# Shaping a Nanobody Against a YqcC-like Protein

The target is a YqcC-like domain-containing protein from Vibrionaceae: MATNTQLVDLLQQLEAQLRHHELWQHTMPSEQALQSTEPFAIDTLHPHEWLQWIFIARMHALVENNQPLPRGFSIEPYFAEAWKQEPHYAELLVTIRTIDELCK

The starting nanobody is: QVQLVESGGGLVQPGGSLRLSCVASGFTEFPFSVYTMGWFRQAPGKEREGLSLIESGSGGRTSYSDSVKGRFTISRDNAKNTVYLQMNSLKPEDTAVYYCVALDLDLEPVKFYWGQGTQVTVSS

A model of the two together, with the target as the first chain:
Amino acid sequence: MATNTQLVDLLQQLEAQLRHHELWQHTMPSEQALQSTEPFAIDTLHPHEWLQWIFIARMHALVENNQPLPRGFSIEPYFAEAWKQEPHYAELLVTIRTIDELCK
Amino acid sequence: QVQLVESGGGLVQPGGSLRLSCVASGFTEFPFSVYTMGWFRQAPGKEREGLSLIESGSGGRTSYSDSVKGRFTISRDNAKNTVYLQMNSLKPEDTAVYYCVALDLDLEPVKFYWGQGTQVTVSS
């Protein structure tokens, strides 16, 4: 209950940050890109694309349908490495880390 | 087993409209309302392309390809396990087989469930 409310707030914050940095897309990825079998779809999707089209969409679906949320994941390290040369994305990393901590 | 059955295709004149429906069944892990639903199409001699998605969360957020944005509208009725595609201002280049798709956005990997397709033909 409290975790679900906090998660929805963080997902909305993450979307707002992605939009602010012009990373939020309005055209869906290709079928092939979405069918990647690699972690984070690293071979076919940019980090922000995986975040928008897979992670945010999935977490919203689970929360809003009262389904169990995944626990014990840690995704922030992937984004920290991918964005190590992008200091202006620091706020995104903070939000992502907060999500990891909430779902620990 | 997940099954998706499209209907509503047919022959229509340019500028006309059609409404496609897709009825879903056989979901065992999650209810229909958890799945992202979508429409894809494949024109003769072309690769299949995504047209629209409708998410479960975020108030049912929708997205469209540039080729159909403003002309096509996706919607869903979770009580009826049904997704719709309202197609307006149809053009000859919209001629294709239209597929309903359900996406299980499992983090490893995303799983696609496909319908059999319904033919839409736009000709003068």

The site is mostly helical. On the target, it includes nonpolar residues such as Trp53, Ile54 and Leu62, the charged Glu15, Glu31 and Arg58, and the polar His60, Asn65 and Gln67. The binder meets it with its framework and its three binding loops, CDR1, CDR2 and CDR3. Numbering is sequential along each chain and follows no antibody scheme.

All structures and outcomes here are computed, and no experiment backs them. Each step makes one swap in the parent sequence, the best binder design so far.

## 1. Ser58→Asp

In CDR2, Ser58 hydrogen-bonds to target His60 and has a backbone hydrogen bond with target Glu64. What happens when it becomes aspartate?

The swap is predicted to be severely damaging and is dropped. No reliable binding arrangement emerges, possibly because target Glu64 repels the new negative charge.

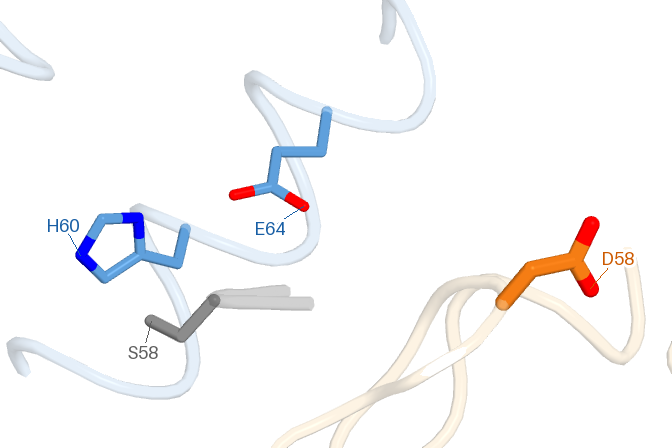
Ser58→Asp overlaid on the parent's pose near target His60 and Glu64, with the old side chain gray, the new one orange and target residues blue. Dashes in these pictures mark polar contacts in a single prediction; the text counts only contacts that most of the models share.

## 2. Phe112→Met

Phe112 in CDR3 rests against target Leu34 and Gln35. How does methionine compare?

It is superior by the score, and Met112 joins the parent sequence. Methionine keeps the contact with target Gln35 but gives up Leu34. A flexible chain may fit this helix more comfortably than a rigid ring, though the contacts alone do not explain the gain.

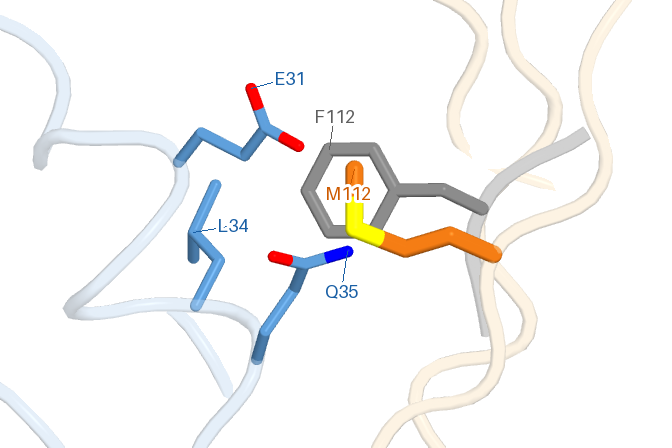
Phe112→Met beside target Glu31, Leu34 and Gln35.

## 3. Asp104→Glu

Asp104 in CDR3 forms a salt bridge with target Arg58. What does glutamate, with the same charge and one more carbon, do here?

The variant is inferior by the score, so aspartate stays. Glu104 finds no lasting partner, and binder Phe30 and Pro31 lose their respective contacts with target Leu62 and Gln67. The bridge seems to depend on reach as well as charge.

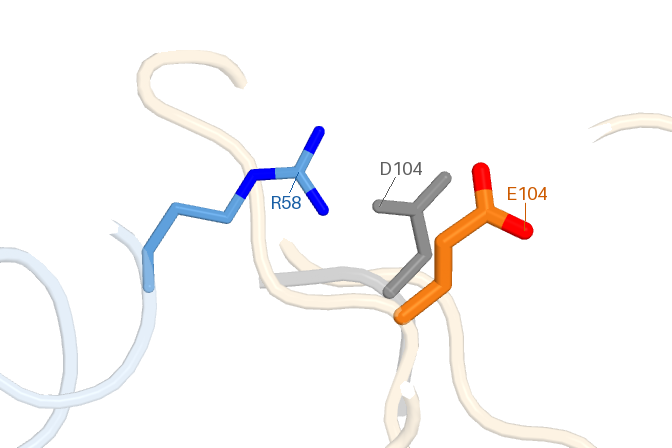
Asp104→Glu with target Arg58.

## 4. Leu105→Pro

Leu105 in CDR3 lies against target Ala57 and Arg58, sharing a backbone hydrogen bond with the latter. How does proline fare?

Proline is predicted to be highly damaging, and leucine is kept. The complex can no longer be modelled with confidence. Proline restricts the backbone and lacks both an amide hydrogen and leucine's reach, so loop shape and packing may suffer together.

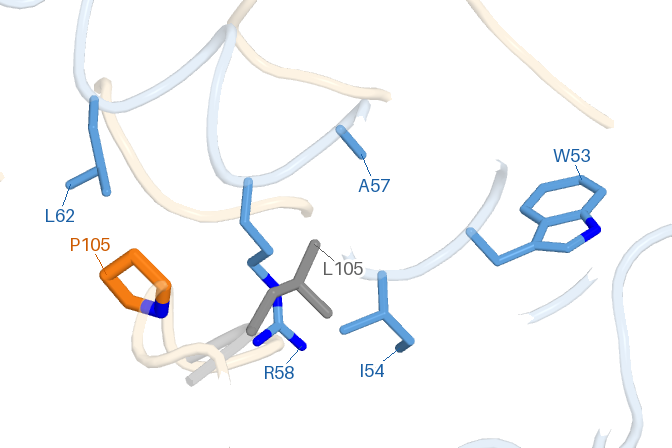
Leu105→Pro among target Trp53, Ile54, Ala57, Arg58 and Leu62.

## 5. Val110→Ser

Val110 in CDR3 makes a nonpolar contact with target Ile54. What follows from a swap to serine?

Serine is inferior by the score and is set aside. It only grazes target Leu34, Ser36 and Ile54. Binder Leu103 and Leu107 pick up target Leu34 and Pro70, respectively, but binder Ser56 loses its packing with target Ala61, as does binder Leu105 with target Ala57 and Arg58. A small polar group probably covers the isoleucine poorly, letting the loop shift.

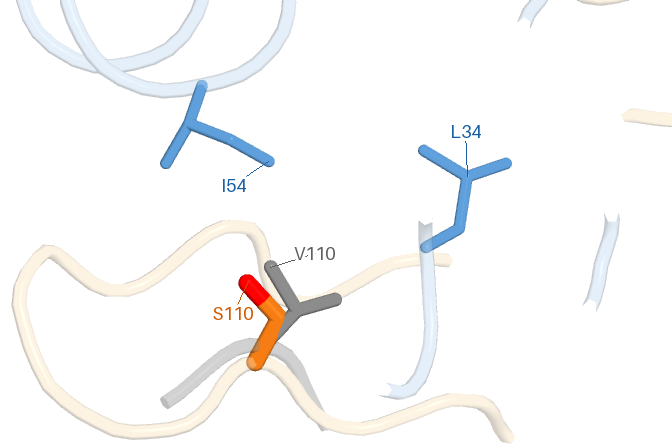
Val110→Ser near target Leu34 and Ile54.

## 6. Phe30→Leu

The ring of Phe30 in CDR1 touches target Arg58, Leu62 and Gln67. What is the effect of leucine?

Leucine is predicted to be tolerated, with about the same result, and the parent sequence keeps phenylalanine. Leu30 reaches only target Gln67, while binder Ser56 loses its contacts with target Ala61 and Asn65. Why these losses cost so little is unclear, but leucine may supply enough nonpolar bulk.

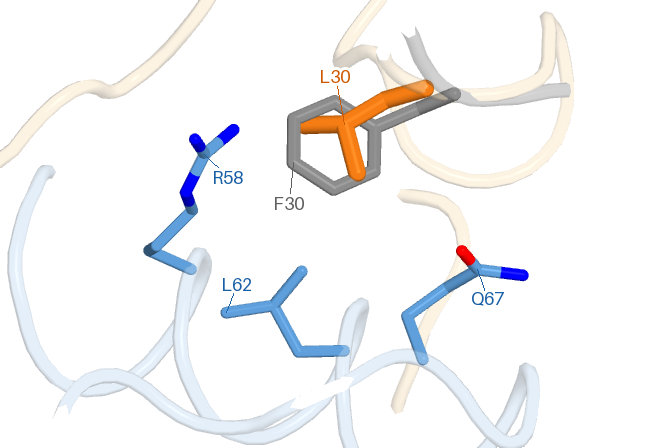
Phe30→Leu with target Arg58, Leu62 and Gln67.

## 7. Phe30→Asn

What if the same Phe30, lying against target Arg58, Leu62 and Gln67, becomes asparagine?

This variant is far inferior by the score and is discarded. It has no dependable placement on the target. Since asparagine is close to leucine in size, its polarity is the likelier problem.

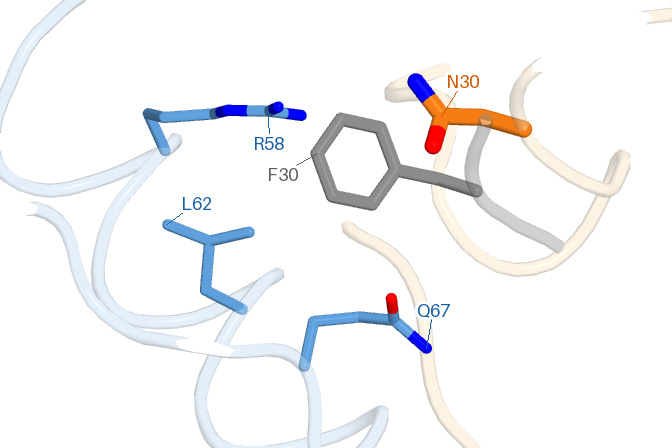
Phe30→Asn with target Arg58, Leu62 and Gln67.

## 8. Asp106→Ile

Asp106 in CDR3 only brushes target Ile54 and Arg58. How does a branched, nonpolar isoleucine do in its place?

The swap is predicted to be very damaging, so Asp106 remains. No convincing complex is found. Aspartate's sparse contacts do not explain this; it may support the loop's shape or complement the positive charge of target Arg58.

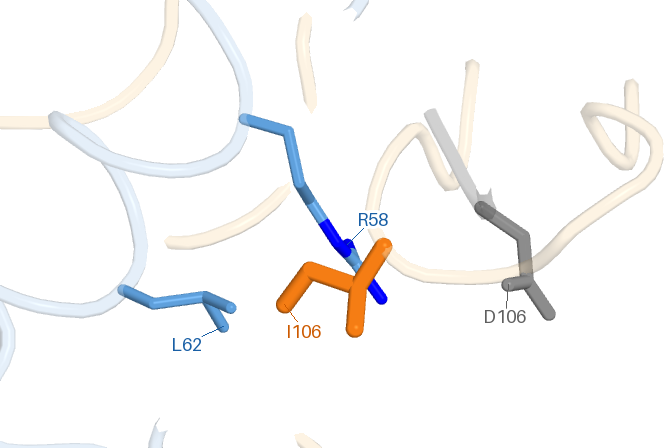
Asp106→Ile overlaid on the parent's pose near target Arg58 and Leu62.

## 9. Ser56→Val

Ser56 in CDR2 sits against target Ala61 and hydrogen-bonds to target Asn65. What does valine bring?

By the score, valine is greatly inferior, and serine stays. The binder's position becomes uncertain. Valine removes the hydroxyl and adds a branch, which may both break the hydrogen bond and crowd the target helix.

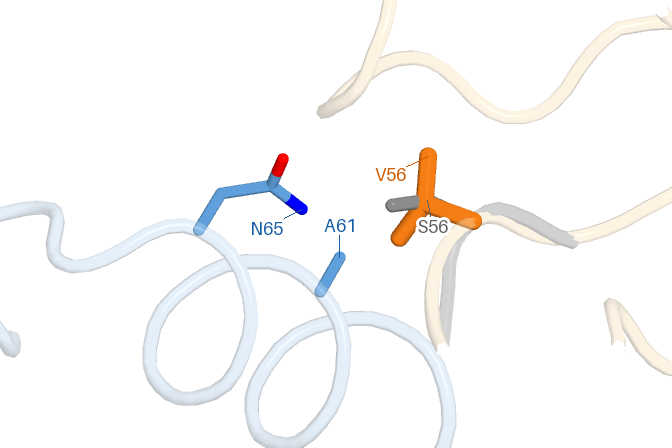
Ser56→Val overlaid on the parent's pose near target Ala61 and Asn65.

## 10. Arg61→Val

Arg61 in CDR2 forms a salt bridge with target Glu15 and leans on target Trp24, while lying near the like charge of target Arg19. What is the net effect of valine?

It is predicted to be strongly damaging and is not adopted. Val61 makes no stable contact with the target. Losing the bridge and the packing apparently outweighs any relief from repulsion.

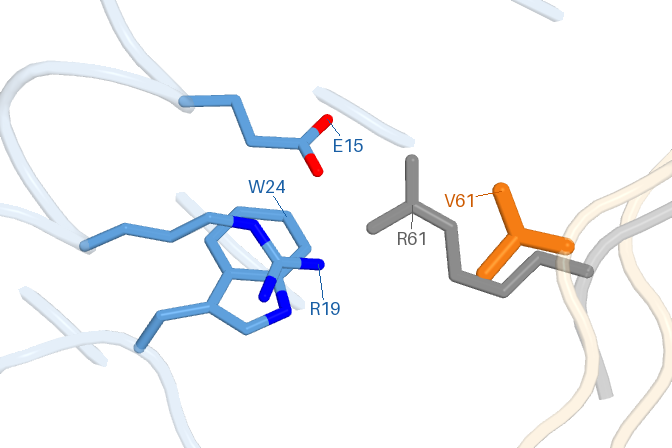
Arg61→Val near target Glu15, Arg19 and Trp24.

## 11. Pro31→Gln

Pro31 in CDR1 touches target Gln67. How does the design respond to glutamine?

The result is far inferior by the score, leaving proline in place. The model settles on no trustworthy binding mode. Proline's rigid ring may hold CDR1 in a shape that presents its neighbours to the target.

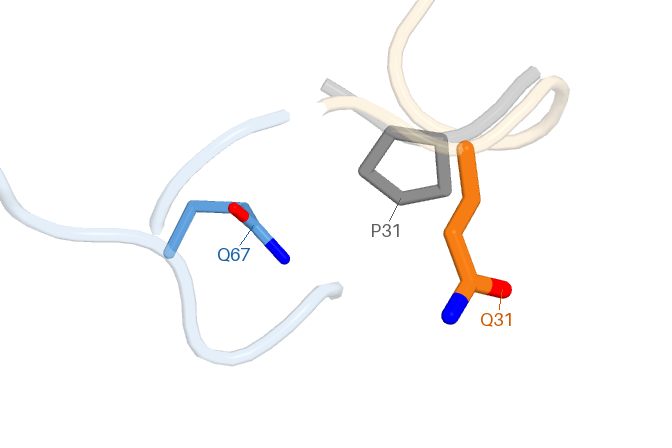
Pro31→Gln overlaid on the parent's pose near target Gln67.

## 12. Val34→Thr

Val34 in CDR1 nestles against target Asn65 and Gln67. What happens with threonine, which trades one methyl group for a hydroxyl?

Threonine is predicted to be severely damaging, and valine is retained. No reliable complex results. With the shape nearly unchanged, the position appears to need a nonpolar surface, even though its partners are polar residues.

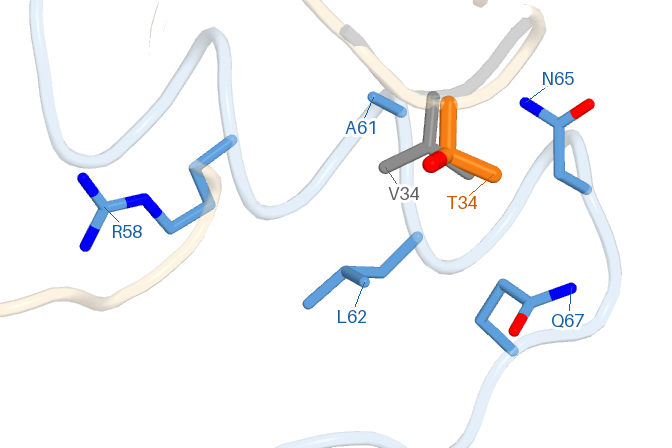
Val34→Thr among target Arg58, Ala61, Leu62, Asn65 and Gln67.

## 13. Val34→Asp

How does aspartate fare in place of Val34, next to target Asn65 and Gln67?

It is far inferior by the score and is dropped. Again the binder cannot be placed with confidence. Shielding a charge from water is costly, which fits the nonpolar preference suggested by threonine.

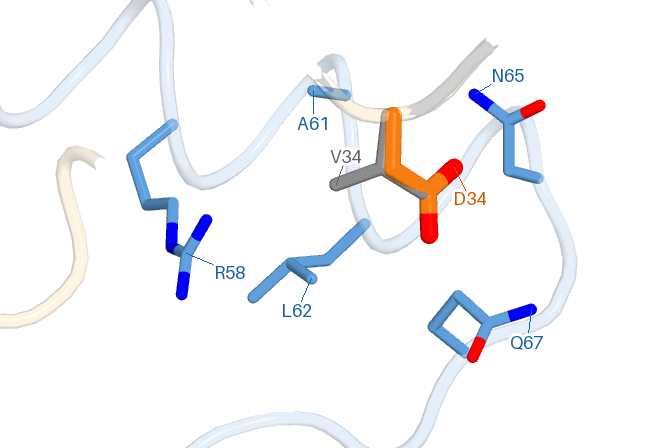
Val34→Asp overlaid on the parent's pose near target Leu62, Asn65 and Gln67.

## 14. Asp106→His

Asp106 in CDR3 has only light contact with target Ile54 and Arg58. What does the polar ring of histidine do there?

This swap is predicted to be highly damaging, so the parent sequence stands. No well-defined binding arrangement appears. Taken with isoleucine, it suggests that aspartate's small size or negative charge matters more than polarity alone.

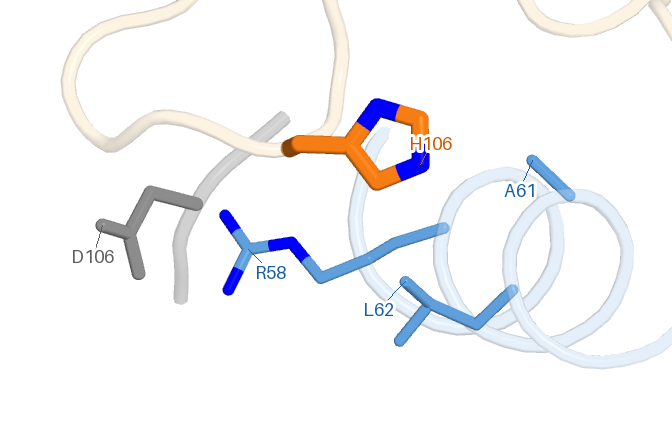
Asp106→His near target Arg58, Ala61 and Leu62.

## 15. Ser33→Gln

Ser33 in CDR1 has both backbone and side-chain hydrogen bonds with target Asn65. How does the longer glutamine compare?

Glutamine is predicted to be tolerated, but with no clear gain, serine stays. Gln33 rests on target Asn65 without either hydrogen bond. The packing may compensate, or those bonds may contribute little.

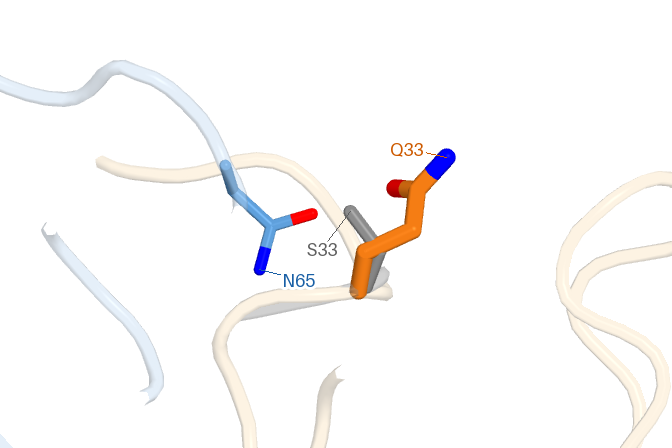
Ser33→Gln beside target Asn65.

## 16. Ser58→Tyr

In the current parent sequence, Ser58 of CDR2 has a backbone hydrogen bond with target Glu64. What happens when it becomes tyrosine?

The swap is predicted to be advantageous and is carried forward. Tyr58 keeps that bond, lies against target His60, and hydrogen-bonds to target Glu15 and His60. Binder Phe30 loses touch with target Arg58, and binder Arg61 with target Trp24. The ring's surface and far-reaching hydroxyl probably outweigh these losses, without the charge that aspartate brings.

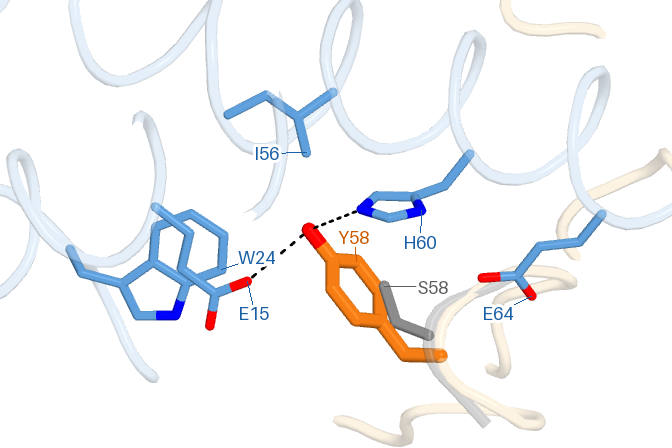
Ser58→Tyr among target Glu15, Trp24, Ile56, His60 and Glu64.

## 17. Pro109→Gly

Pro109 in CDR3 skims target Ser36 and Thr37. What is the effect of glycine?

The variant is far superior by the score and becomes the parent sequence. Gly109 has no persistent target contact, but binder Phe30 regains target Arg58. Glycine's backbone freedom may let CDR3 settle with less strain, although the contacts hardly account for so large a gain.

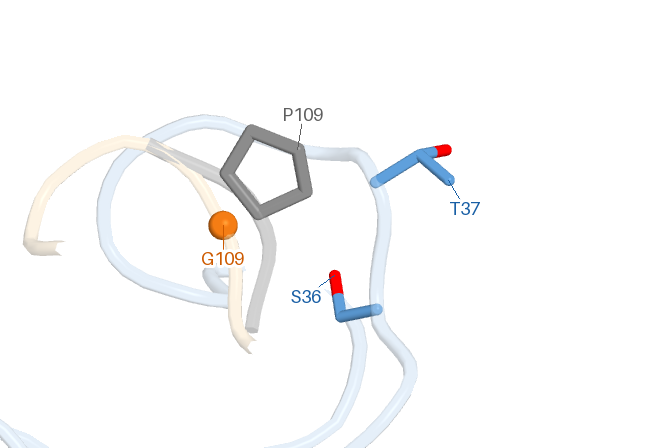
Pro109→Gly near target Ser36 and Thr37.

## 18. Leu107→Val

Leu107 in CDR3 now fits against target Trp50, Phe55 and Arg58. How does valine, one carbon smaller, perform?

Valine is predicted to be very damaging, so leucine stays. Val107 touches only target Trp50. Binder Leu105 gains a backbone hydrogen bond with target Arg58, while binder Ser56 loses contact with target Ala61. Valine is probably too short to span this largely aromatic patch.

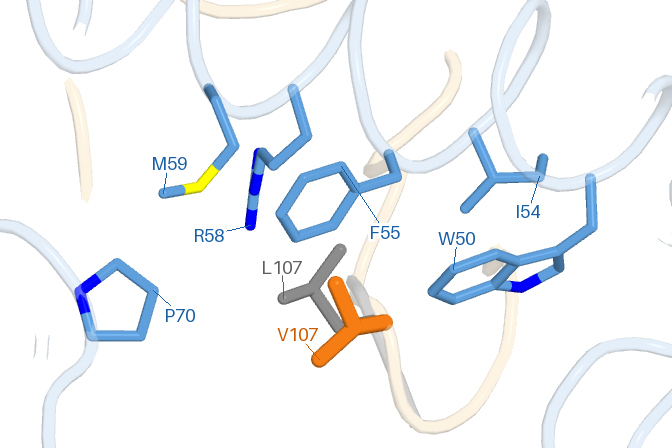
Leu107→Val among target Trp50, Ile54, Phe55, Arg58, Met59 and Pro70.

## What the target wants

The best design combines Phe112→Met, Ser58→Tyr and Pro109→Gly. It is far superior to the start by the score, with a confidently predicted interface: QVQLVESGGGLVQPGGSLRLSCVASGFTEFPFSVYTMGWFRQAPGKEREGLSLIESGYGGRTSYSDSVKGRFTISRDNAKNTVYLQMNSLKPEDTAVYYCVALDLDLEGVKMYWGQGTQVTVSS

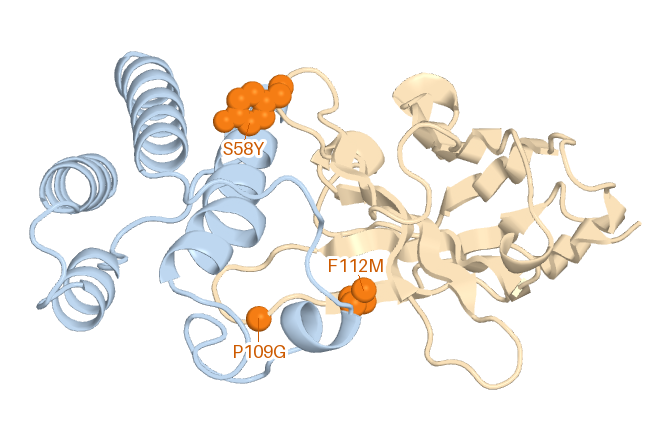
The final complex, with the target pale blue, the binder pale orange and the side chains that differ from the start as orange spheres.

The predictions favor nonpolar binder side chains along the target stretch from Trp50 to Gln67: phenylalanine or leucine at 30, proline at 31, valine at 34 and 110, and leucine at 105 and 107. Methionine is preferred to phenylalanine at 112.

They also favor well-placed polar groups. Binder Asp104 pairs with target Arg58, binder Arg61 with target Glu15, binder Ser56 with target Asn65, and binder Tyr58 with target Glu15 and His60. Binder Asp106 and Gly109 are preferred despite little direct contact, perhaps for loop shape, while position 33 accepts serine or glutamine. Framework contacts with target Thr27, Met28, Glu31 and Trp53 complete the modelled interface but remain untested.

In the binder, the predictions argue against polar swaps at 30, 31, 34 and 110, negative charge at 58, and valine at 56 or 61. They also disfavor a longer acid at 104, proline at 105, bulkier replacements at 106 and a shorter side chain at 107.